A phenylalanine on one of the target's strands is the landmark of this site, with a short hydrophobic stretch of helix on one side and aspartate-rich loops on the other. The target is a DUF1353 domain-containing protein, possibly just one domain of it, and the binder is a nanobody.

Target sequence: MTIVGSFDNDVGIIYDEALSKAKDKDLWHTDDTFTFFIGEVIDQKYVTVPKGFITDGATVPRLLWGIFPPWGVYGQAAVMHDYLCTTLALTRNGDNPVLRISQDEVDLIFEKAMKVLGTPWWKRKIMYWAVHLYHSL

Starting nanobody: QVQLQESGGGLVQAGGSLRLSCAASGSLSGSNTMTWYRQAPGKQREWVATMFSNGRKLYASSVEGRFTLSRDNAKNTVYLQMNSLKPEDTAVYYCNLLHEGDNYWGQGTQVTVSS

Backbone model:
Amino acid sequence: MTIVGSFDNDVGIIYDEALSKAKDKDLWHTDDTFTFFIGEVIDQKYVTVPKGFITDGATVPRLLWGIFPPWGVYGQAAVMHDYLCTTLALTRNGDNPVLRISQDEVDLIFEKAMKVLGTPWWKRKIMYWAVHLYHSL
Amino acid sequence: QVQLQESGGGLVQAGGSLRLSCAASGSLSGSNTMTWYRQAPGKQREWVATMFSNGRKLYASSVEGRFTLSRDNAKNTVYLQMNSLKPEDTAVYYCNLLHEGDNYWGQGTQVTVSS
């Protein structure tokens, strides 16, 4: 049995009314910290997204919002993708080596995370290719 | 600073049972993942079981059905109930905690299963 990955925590993506008003745009934050393990836990490849991470939902290209709302079943994966796009790194603890990764790898991790969340294969492929093509331009 | 203490190891006959404990110092909140690993002499460390902060549990195929994770949140302790033990389960068992992105290891507890 091949494990694609695991989320350690279920988190809410909460509309941030105060910050949204201050910045005059829709913003959300995470209500708790979560970690996504890539592959098996023993591989020690993971990313930890902190509580309070601010995001605008940009992972889902606006052109696709008619079909894929920004926070559908894949919402936690989209938040993780936003975070990874800013860091281009996997979190490693204990010894603090940051594992640098490419944007292409970030997009592949996004597809894996959507699979873990039960996103249908056709939605995953469309979302992956949308973000991948966007980042390739 | 979190410290981990394993306990409950020992010598047991094949077919017997042991319960390992991994106690964490202080209160745990947020992202926490507690994992049991084991390592026999001359072999690579092997993943045994994981309990995620949301309560999901994963087991290695070699122990599924025989080992059971449970947690006592009041004591910040995760238990590994090991039933139907086999000589191949003989190893030092290590507890690992990933808490808010930081990785902590216990010192290990010896489990020996005689035939």

Numbering runs sequentially along each chain, not by an antibody scheme. All structures and outcomes here are computed predictions of the interface, not measurements.

At the start, the binder's Thr33, Phe52 and Leu98 surround that phenylalanine, target Phe37. CDR1 and CDR2 hydrogen-bond to target Asp8, while framework residues Tyr37 and Trp47 rest against target Ile42. Each variant is made from, and compared with, the best design so far, called the reference.

## Variant 1: D102E

The binder's Asp102, in CDR3, has no persistent contact with the target. With D102E, predicted binding is essentially unchanged. Glutamate finds no partner either, and binder Asn103 stops packing against target Asn93. Lengthening an unengaged acid seems to offer nothing, so the reference stays.

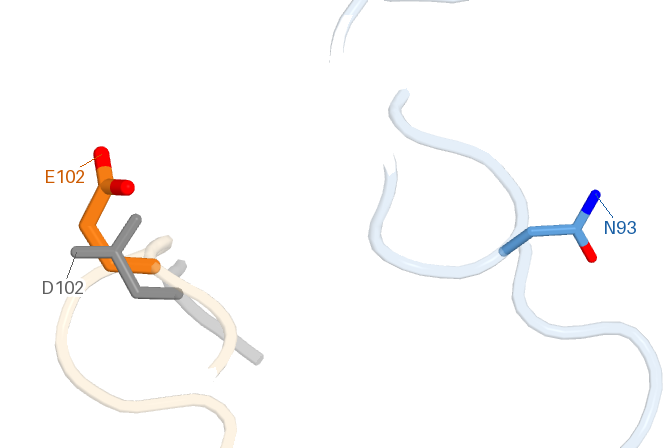
D102E near target Asn93, with the old side chain in gray, the new one in orange and target residues in blue. Only one of the repeated predictions is pictured each time, with dashes for its possible hydrogen bonds; the text goes by what most predictions agree on, which may be fewer bonds.

## Variant 2: S31A

S31A removes the hydroxyl from a CDR1 serine that hydrogen-bonds to target Asp8 and Thr35 and lies against target Thr33. The variant is predicted to bind much more weakly, and no reliable binding pose emerges. Since so little else changes, the hydroxyl probably helps anchor CDR1.

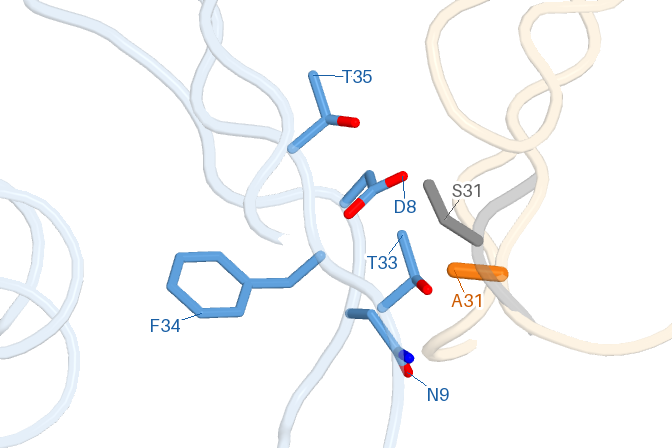
S31A with target Asp8, Asn9, Thr33, Phe34 and Thr35.

## Variant 3: T50R

Binder Thr50, in CDR2, only grazes target Val41. T50R is predicted to bind more tightly and becomes the reference. Arginine packs against both Phe37 and Val41 of the target, and binder Trp47 gains contact with Val41, although binder Asn103 loses its packing on target Asn93. No salt bridge appears, so the benefit likely comes from a long side chain covering hydrophobic surface that threonine cannot reach.

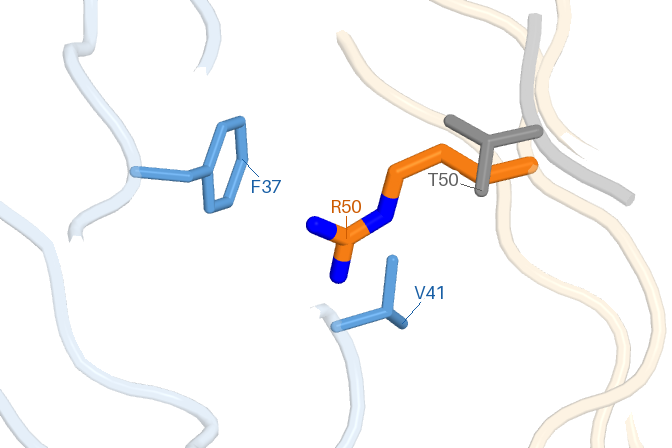
T50R beside target Phe37 and Val41.

## Variant 4: R50Y

R50Y puts an aromatic ring in place of the binder arginine lying across target Phe37 and Val41. Predicted binding is far weaker. Tyrosine merely brushes Val41, and binder Arg56 loses its hydrogen bond to the backbone of target Phe7. A rigid ring apparently cannot follow arginine's path, and Arg50 stays.

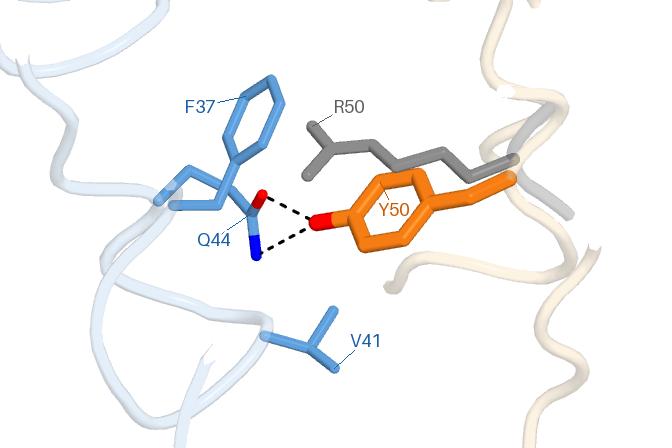
R50Y with target Phe37, Val41 and Gln44.

## Variant 5: R50F

R50F replaces the same arginine, and its contacts with target Phe37 and Val41, with a purely hydrophobic ring. This variant is also predicted to bind much more weakly. Phenylalanine packs against Val41 but misses Phe37, while binder Arg56 trades its bond to the target's Phe7 backbone for one to Ser6. Together, the two aromatics suggest that reach and flexibility matter more here than hydrophobicity alone.

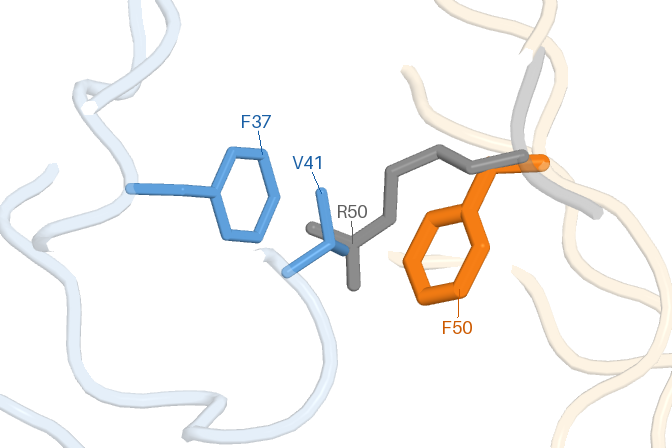
R50F next to target Phe37 and Val41.

## Variant 6: G30Y

Gly30, in the binder's CDR1, makes only glancing contact with target Asn9 and Asp32. G30Y is predicted to bind far more weakly, with no dependable pose. The ring may not fit, or the loop may need glycine's backbone freedom, but there are no trustworthy contacts to tell these apart.

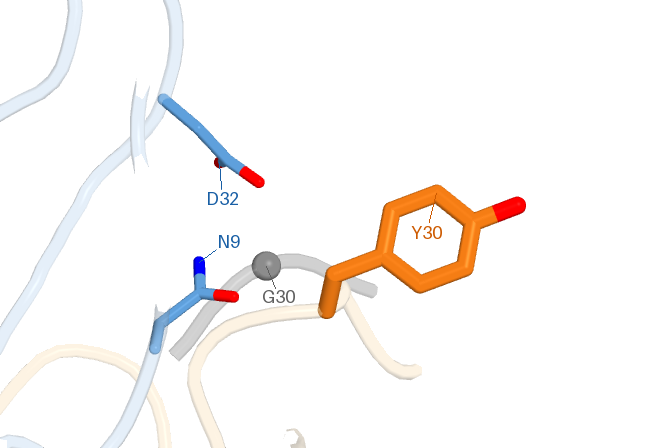
G30Y near target Asn9 and Asp32.

## Variant 7: N96S

N96S shortens a CDR3 residue that has no consistent contact with the target. Predicted binding stays about level. Serine is equally unengaged, and binder Asn103 loses a hydrogen bond to target Tyr46 at no evident cost. The reference keeps Asn96.

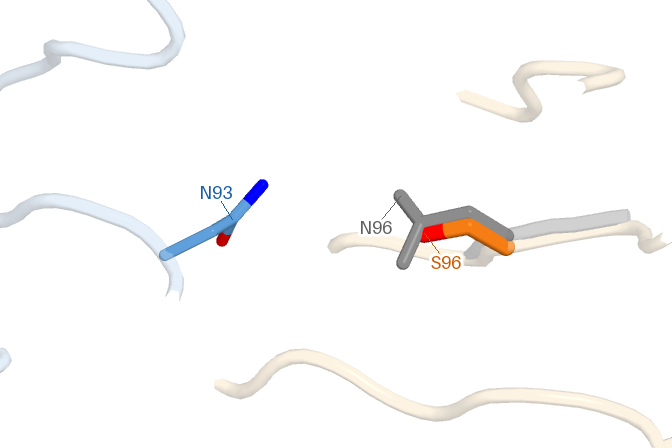
N96S, shown with target Asn93.

## Variant 8: L98I

The binder's Leu98, in CDR3, packs against target Phe37 and Tyr46. Its isomer, introduced by L98I, is predicted to bind more tightly, and the reference now carries T50R/L98I. Isoleucine keeps the same aromatic partners. Elsewhere, binder Tyr37 gains packing against target Gln44, and binder Asn103 gives up its bond to Tyr46. Branching closer to the backbone may improve the fit, though the contacts alone do not establish why.

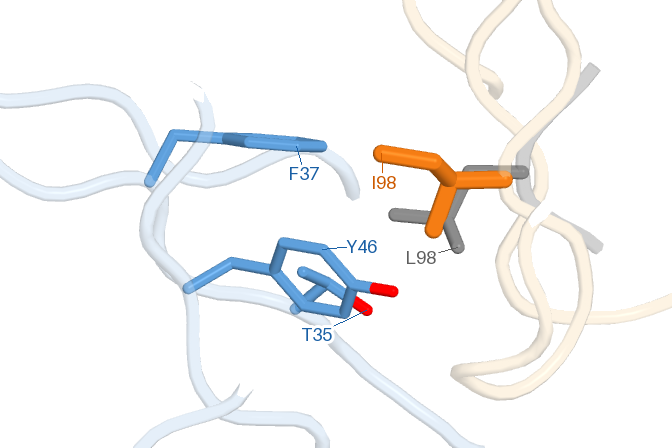
L98I with target Thr35, Phe37 and Tyr46.

## Variant 9: G30D

G30D adds an acid where the binder's glycine skims target Asn9, Asp32 and Thr33. The prediction is weaker binding. The new aspartate sits close to target Asp32, where like charges probably repel. The binder also loses Ser31's packing on target Phe34, Tyr37's packing on target Gln44, and Ser53's backbone-to-backbone bond with target Asp8, suggesting a wider disturbance.

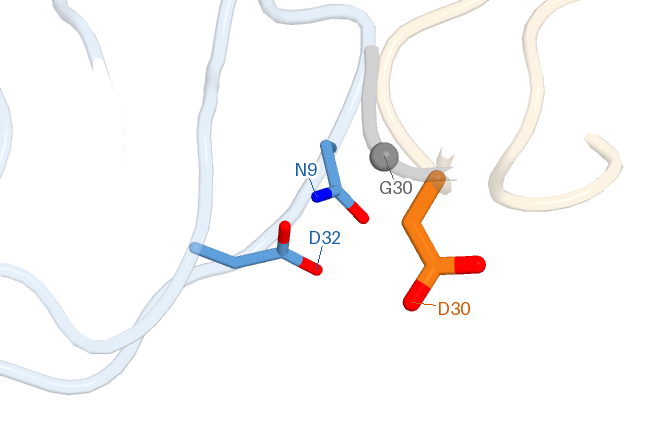
G30D beside target Asn9 and Asp32.

## Variant 10: N54R

Asn54, in the binder's CDR2, shares a backbone-to-backbone hydrogen bond with target Asp8. N54R is predicted to bind more weakly. That bond disappears, and arginine only brushes target Asp8, Asn9 and Asp10, forming no salt bridge despite the nearby acids. Asparagine readily adopts turn conformations, so it may be holding the backbone in position.

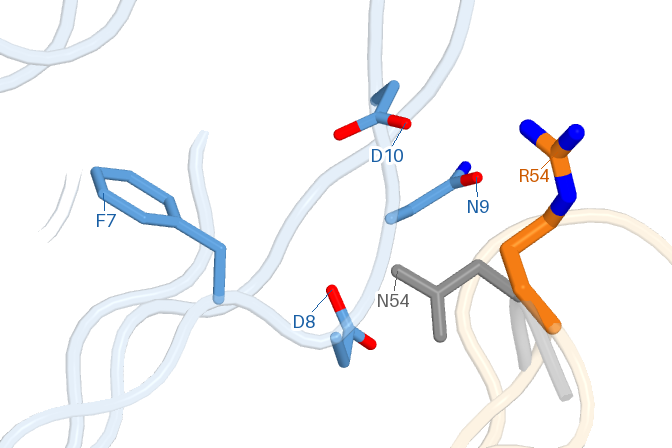
N54R with target Phe7, Asp8, Asn9 and Asp10.

## Variant 11: S31R

In the current reference, binder Ser31 hydrogen-bonds to target Asp8 and Thr35 and nestles against target Thr33 and Phe34. With S31R, predicted binding is much weaker and the pose is too uncertain to interpret. Read alongside S31A, this suggests a snug polar niche that needs a small hydrogen-bonding group.

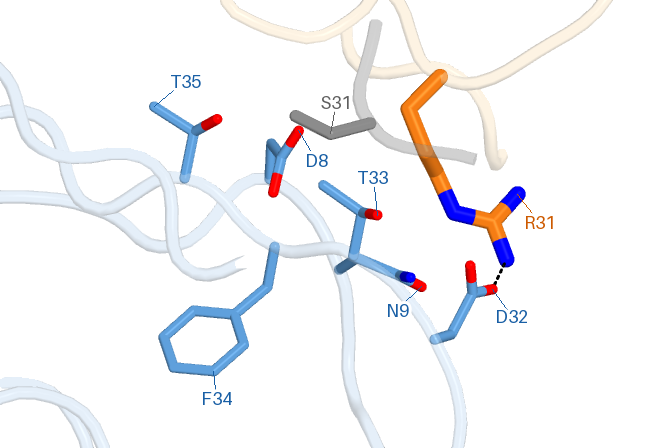
S31R among target Asp8, Asn9, Asp32, Thr33, Phe34 and Thr35.

## Variant 12: G101T

G101T adds a branched side chain to a CDR3 glycine whose backbone hydrogen-bonds to target Tyr46. The variant is predicted to bind far more weakly. Yet threonine keeps that bond and packs against target Thr48, which also gains a bond from the backbone of binder Glu100. Further away, binder Tyr37 loses its packing on target Gln44, and binder Ser53 loses a hydrogen bond to the backbone of target Asp8. The local gains may come at the price of shifting the whole nanobody.

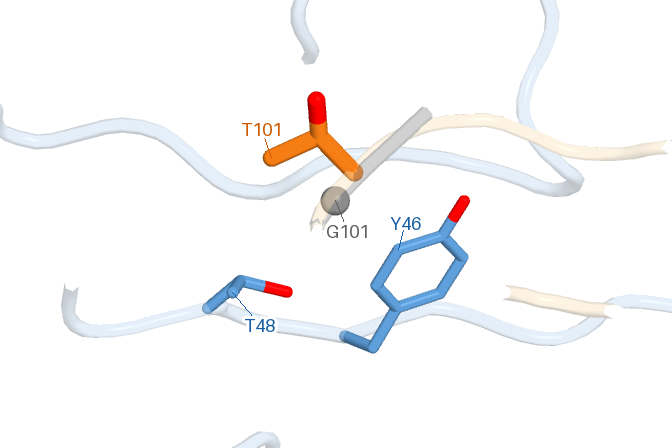
G101T next to target Tyr46 and Thr48.

## Variant 13: T33M

The binder's Thr33, in CDR1, rests against target Phe37. Lengthening it with T33M gives much weaker predicted binding and no credible pose. Methionine often suits an aromatic partner, but this spot may have room only for a compact side chain.

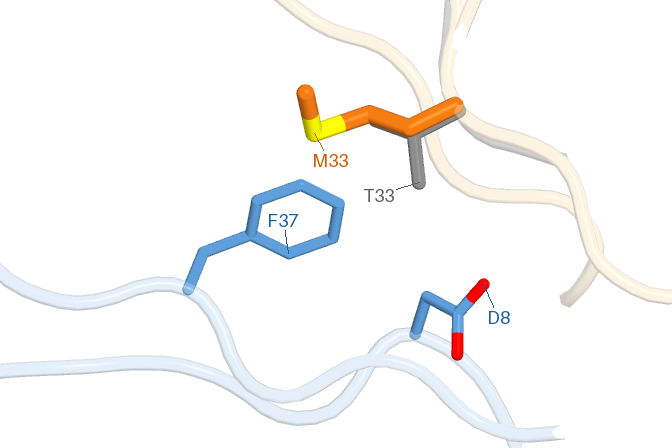
T33M with target Asp8 and Phe37.

## Variant 14: L58F

L58F enlarges a CDR2 leucine that is only lightly in touch with target Ser6 and Val41. The variant is predicted to bind about as tightly as the reference, which is retained. Phenylalanine reaches target Met1 and Ile3, binder Phe52 picks up target Phe7, and binder Thr33 and Asn54 gain hydrogen bonds to target Asp8. These additions do not explain the flat result, and extra contacts need not mean a better design.

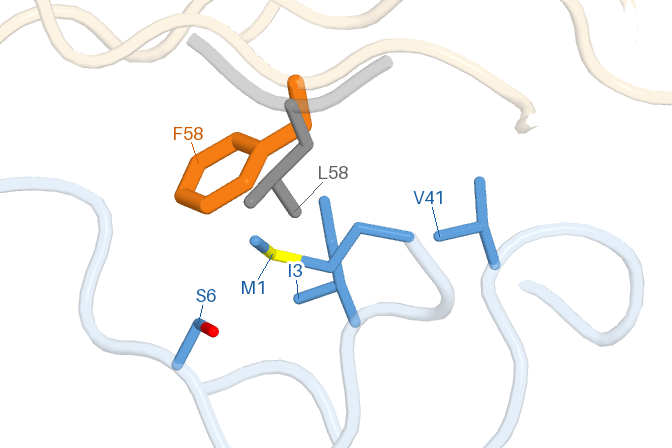
L58F with target Met1, Ile3, Ser6 and Val41.

## Variant 15: G30R

G30R brings a positive charge to the binder glycine that skirts target Asn9, Asp32 and Thr33. It is predicted to bind more weakly. Arginine only grazes target Asp8, Asn9, Asp10 and Asp32. New hydrogen bonds run from binder Asn54 to the target's Phe7 backbone, and from binder Asn96 and Asn103 to target Gln44. As with G30D, however, binder Ser31 loses target Phe34 and binder Ser53 loses its backbone pairing with target Asp8. Since tyrosine and both charges all fare worse, the common problem is probably the loss of glycine's small size or flexibility.

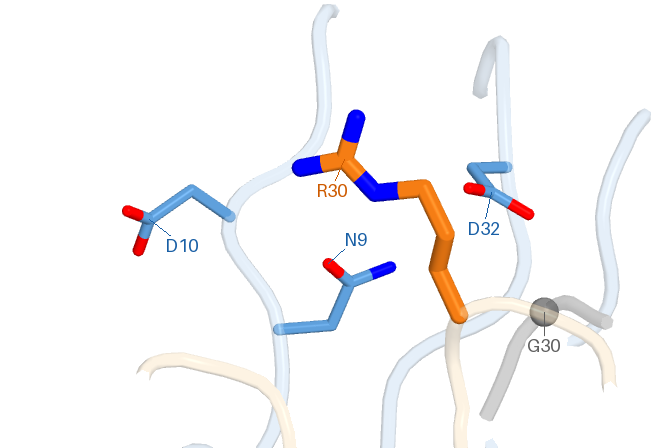
G30R near target Asn9, Asp10 and Asp32.

## Variant 16: F52D

Binder Phe52, in CDR2, lies against target Ser6, Asp8 and Phe37. F52D is predicted to bind much more weakly. Aspartate retains contact only with Asp8, and binder Asn54 loses its backbone bond to that residue, although binder Asn96 gains a bond to target Gln44. Uncovering Phe37 and placing an acid beside an acid probably both contribute.

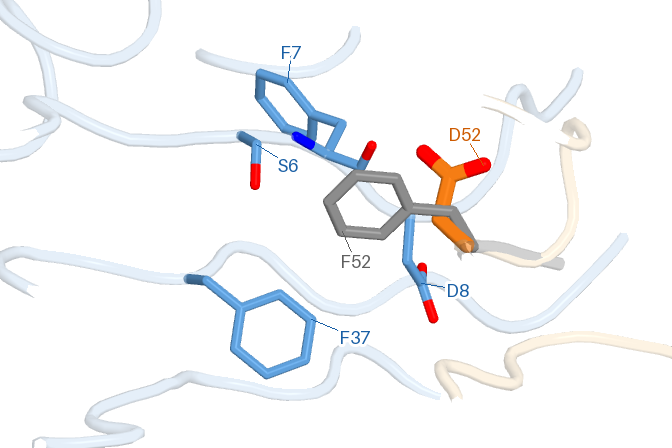
F52D with target Ser6, Phe7, Asp8 and Phe37.

## Variant 17: T33W

T33W puts the largest side chain in place of the binder threonine that touches target Phe37. Predicted binding is far weaker, and no convincing pose is found. As with methionine, crowding is a plausible cause, though losing threonine's hydroxyl or branching could also matter.

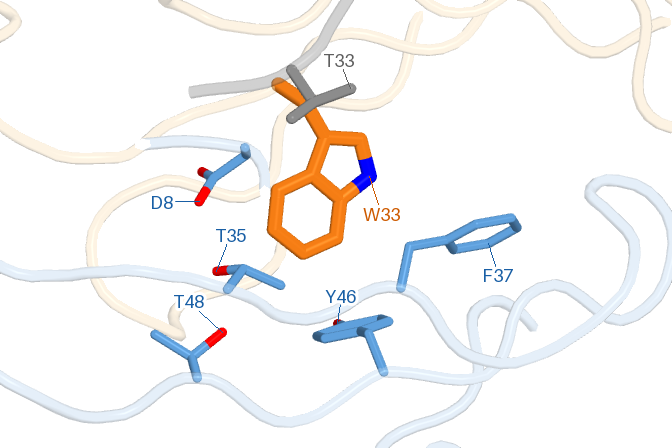
T33W with target Asp8, Thr35, Phe37, Tyr46 and Thr48.

## The resulting design

The best design is T50R/L98I. It is predicted to bind much more tightly than the starting nanobody, with moderate confidence in the modelled interface.

Final nanobody: QVQLQESGGGLVQAGGSLRLSCAASGSLSGSNTMTWYRQAPGKQREWVARMFSNGRKLYASSVEGRFTLSRDNAKNTVYLQMNSLKPEDTAVYYCNLIHEGDNYWGQGTQVTVSS

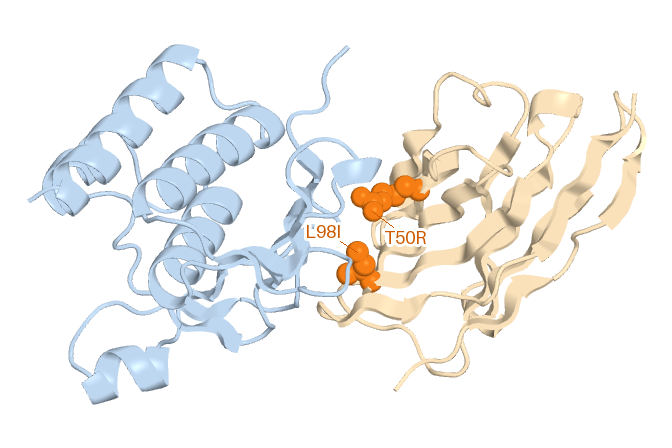
The whole final complex, with the target in pale blue, the binder in pale orange and the side chains changed by T50R/L98I as orange spheres.

## What this target wants from a binder

The predictions favor close, well-shaped packing around target Phe37. On the binder, that means a compact threonine at 33, a long, flexible arginine at 50 that also reaches target Val41, phenylalanine at 52, and isoleucine at 98, which also meets target Tyr46. The binder's Tyr37 and Trp47 extend the interface over target Val41, Ile42 and Gln44, though neither was varied.

Around target Asp8, the predictions favor precise hydrogen bonding from the binder's small Ser31 and the backbone of its Ser53 and Asn54. They also favor keeping glycine at binder positions 30 and 101. The mutations tried at binder positions 96, 102 and 58 make little difference.

The changes to avoid in the binder, on these predictions, are aromatic rings at 50, bulk at 33, loss of the hydroxyl at 31, and acids at 30 or 52. Nearby target aspartates are not reason enough to add arginine, which weakens predicted binding at 30, 31 and 54.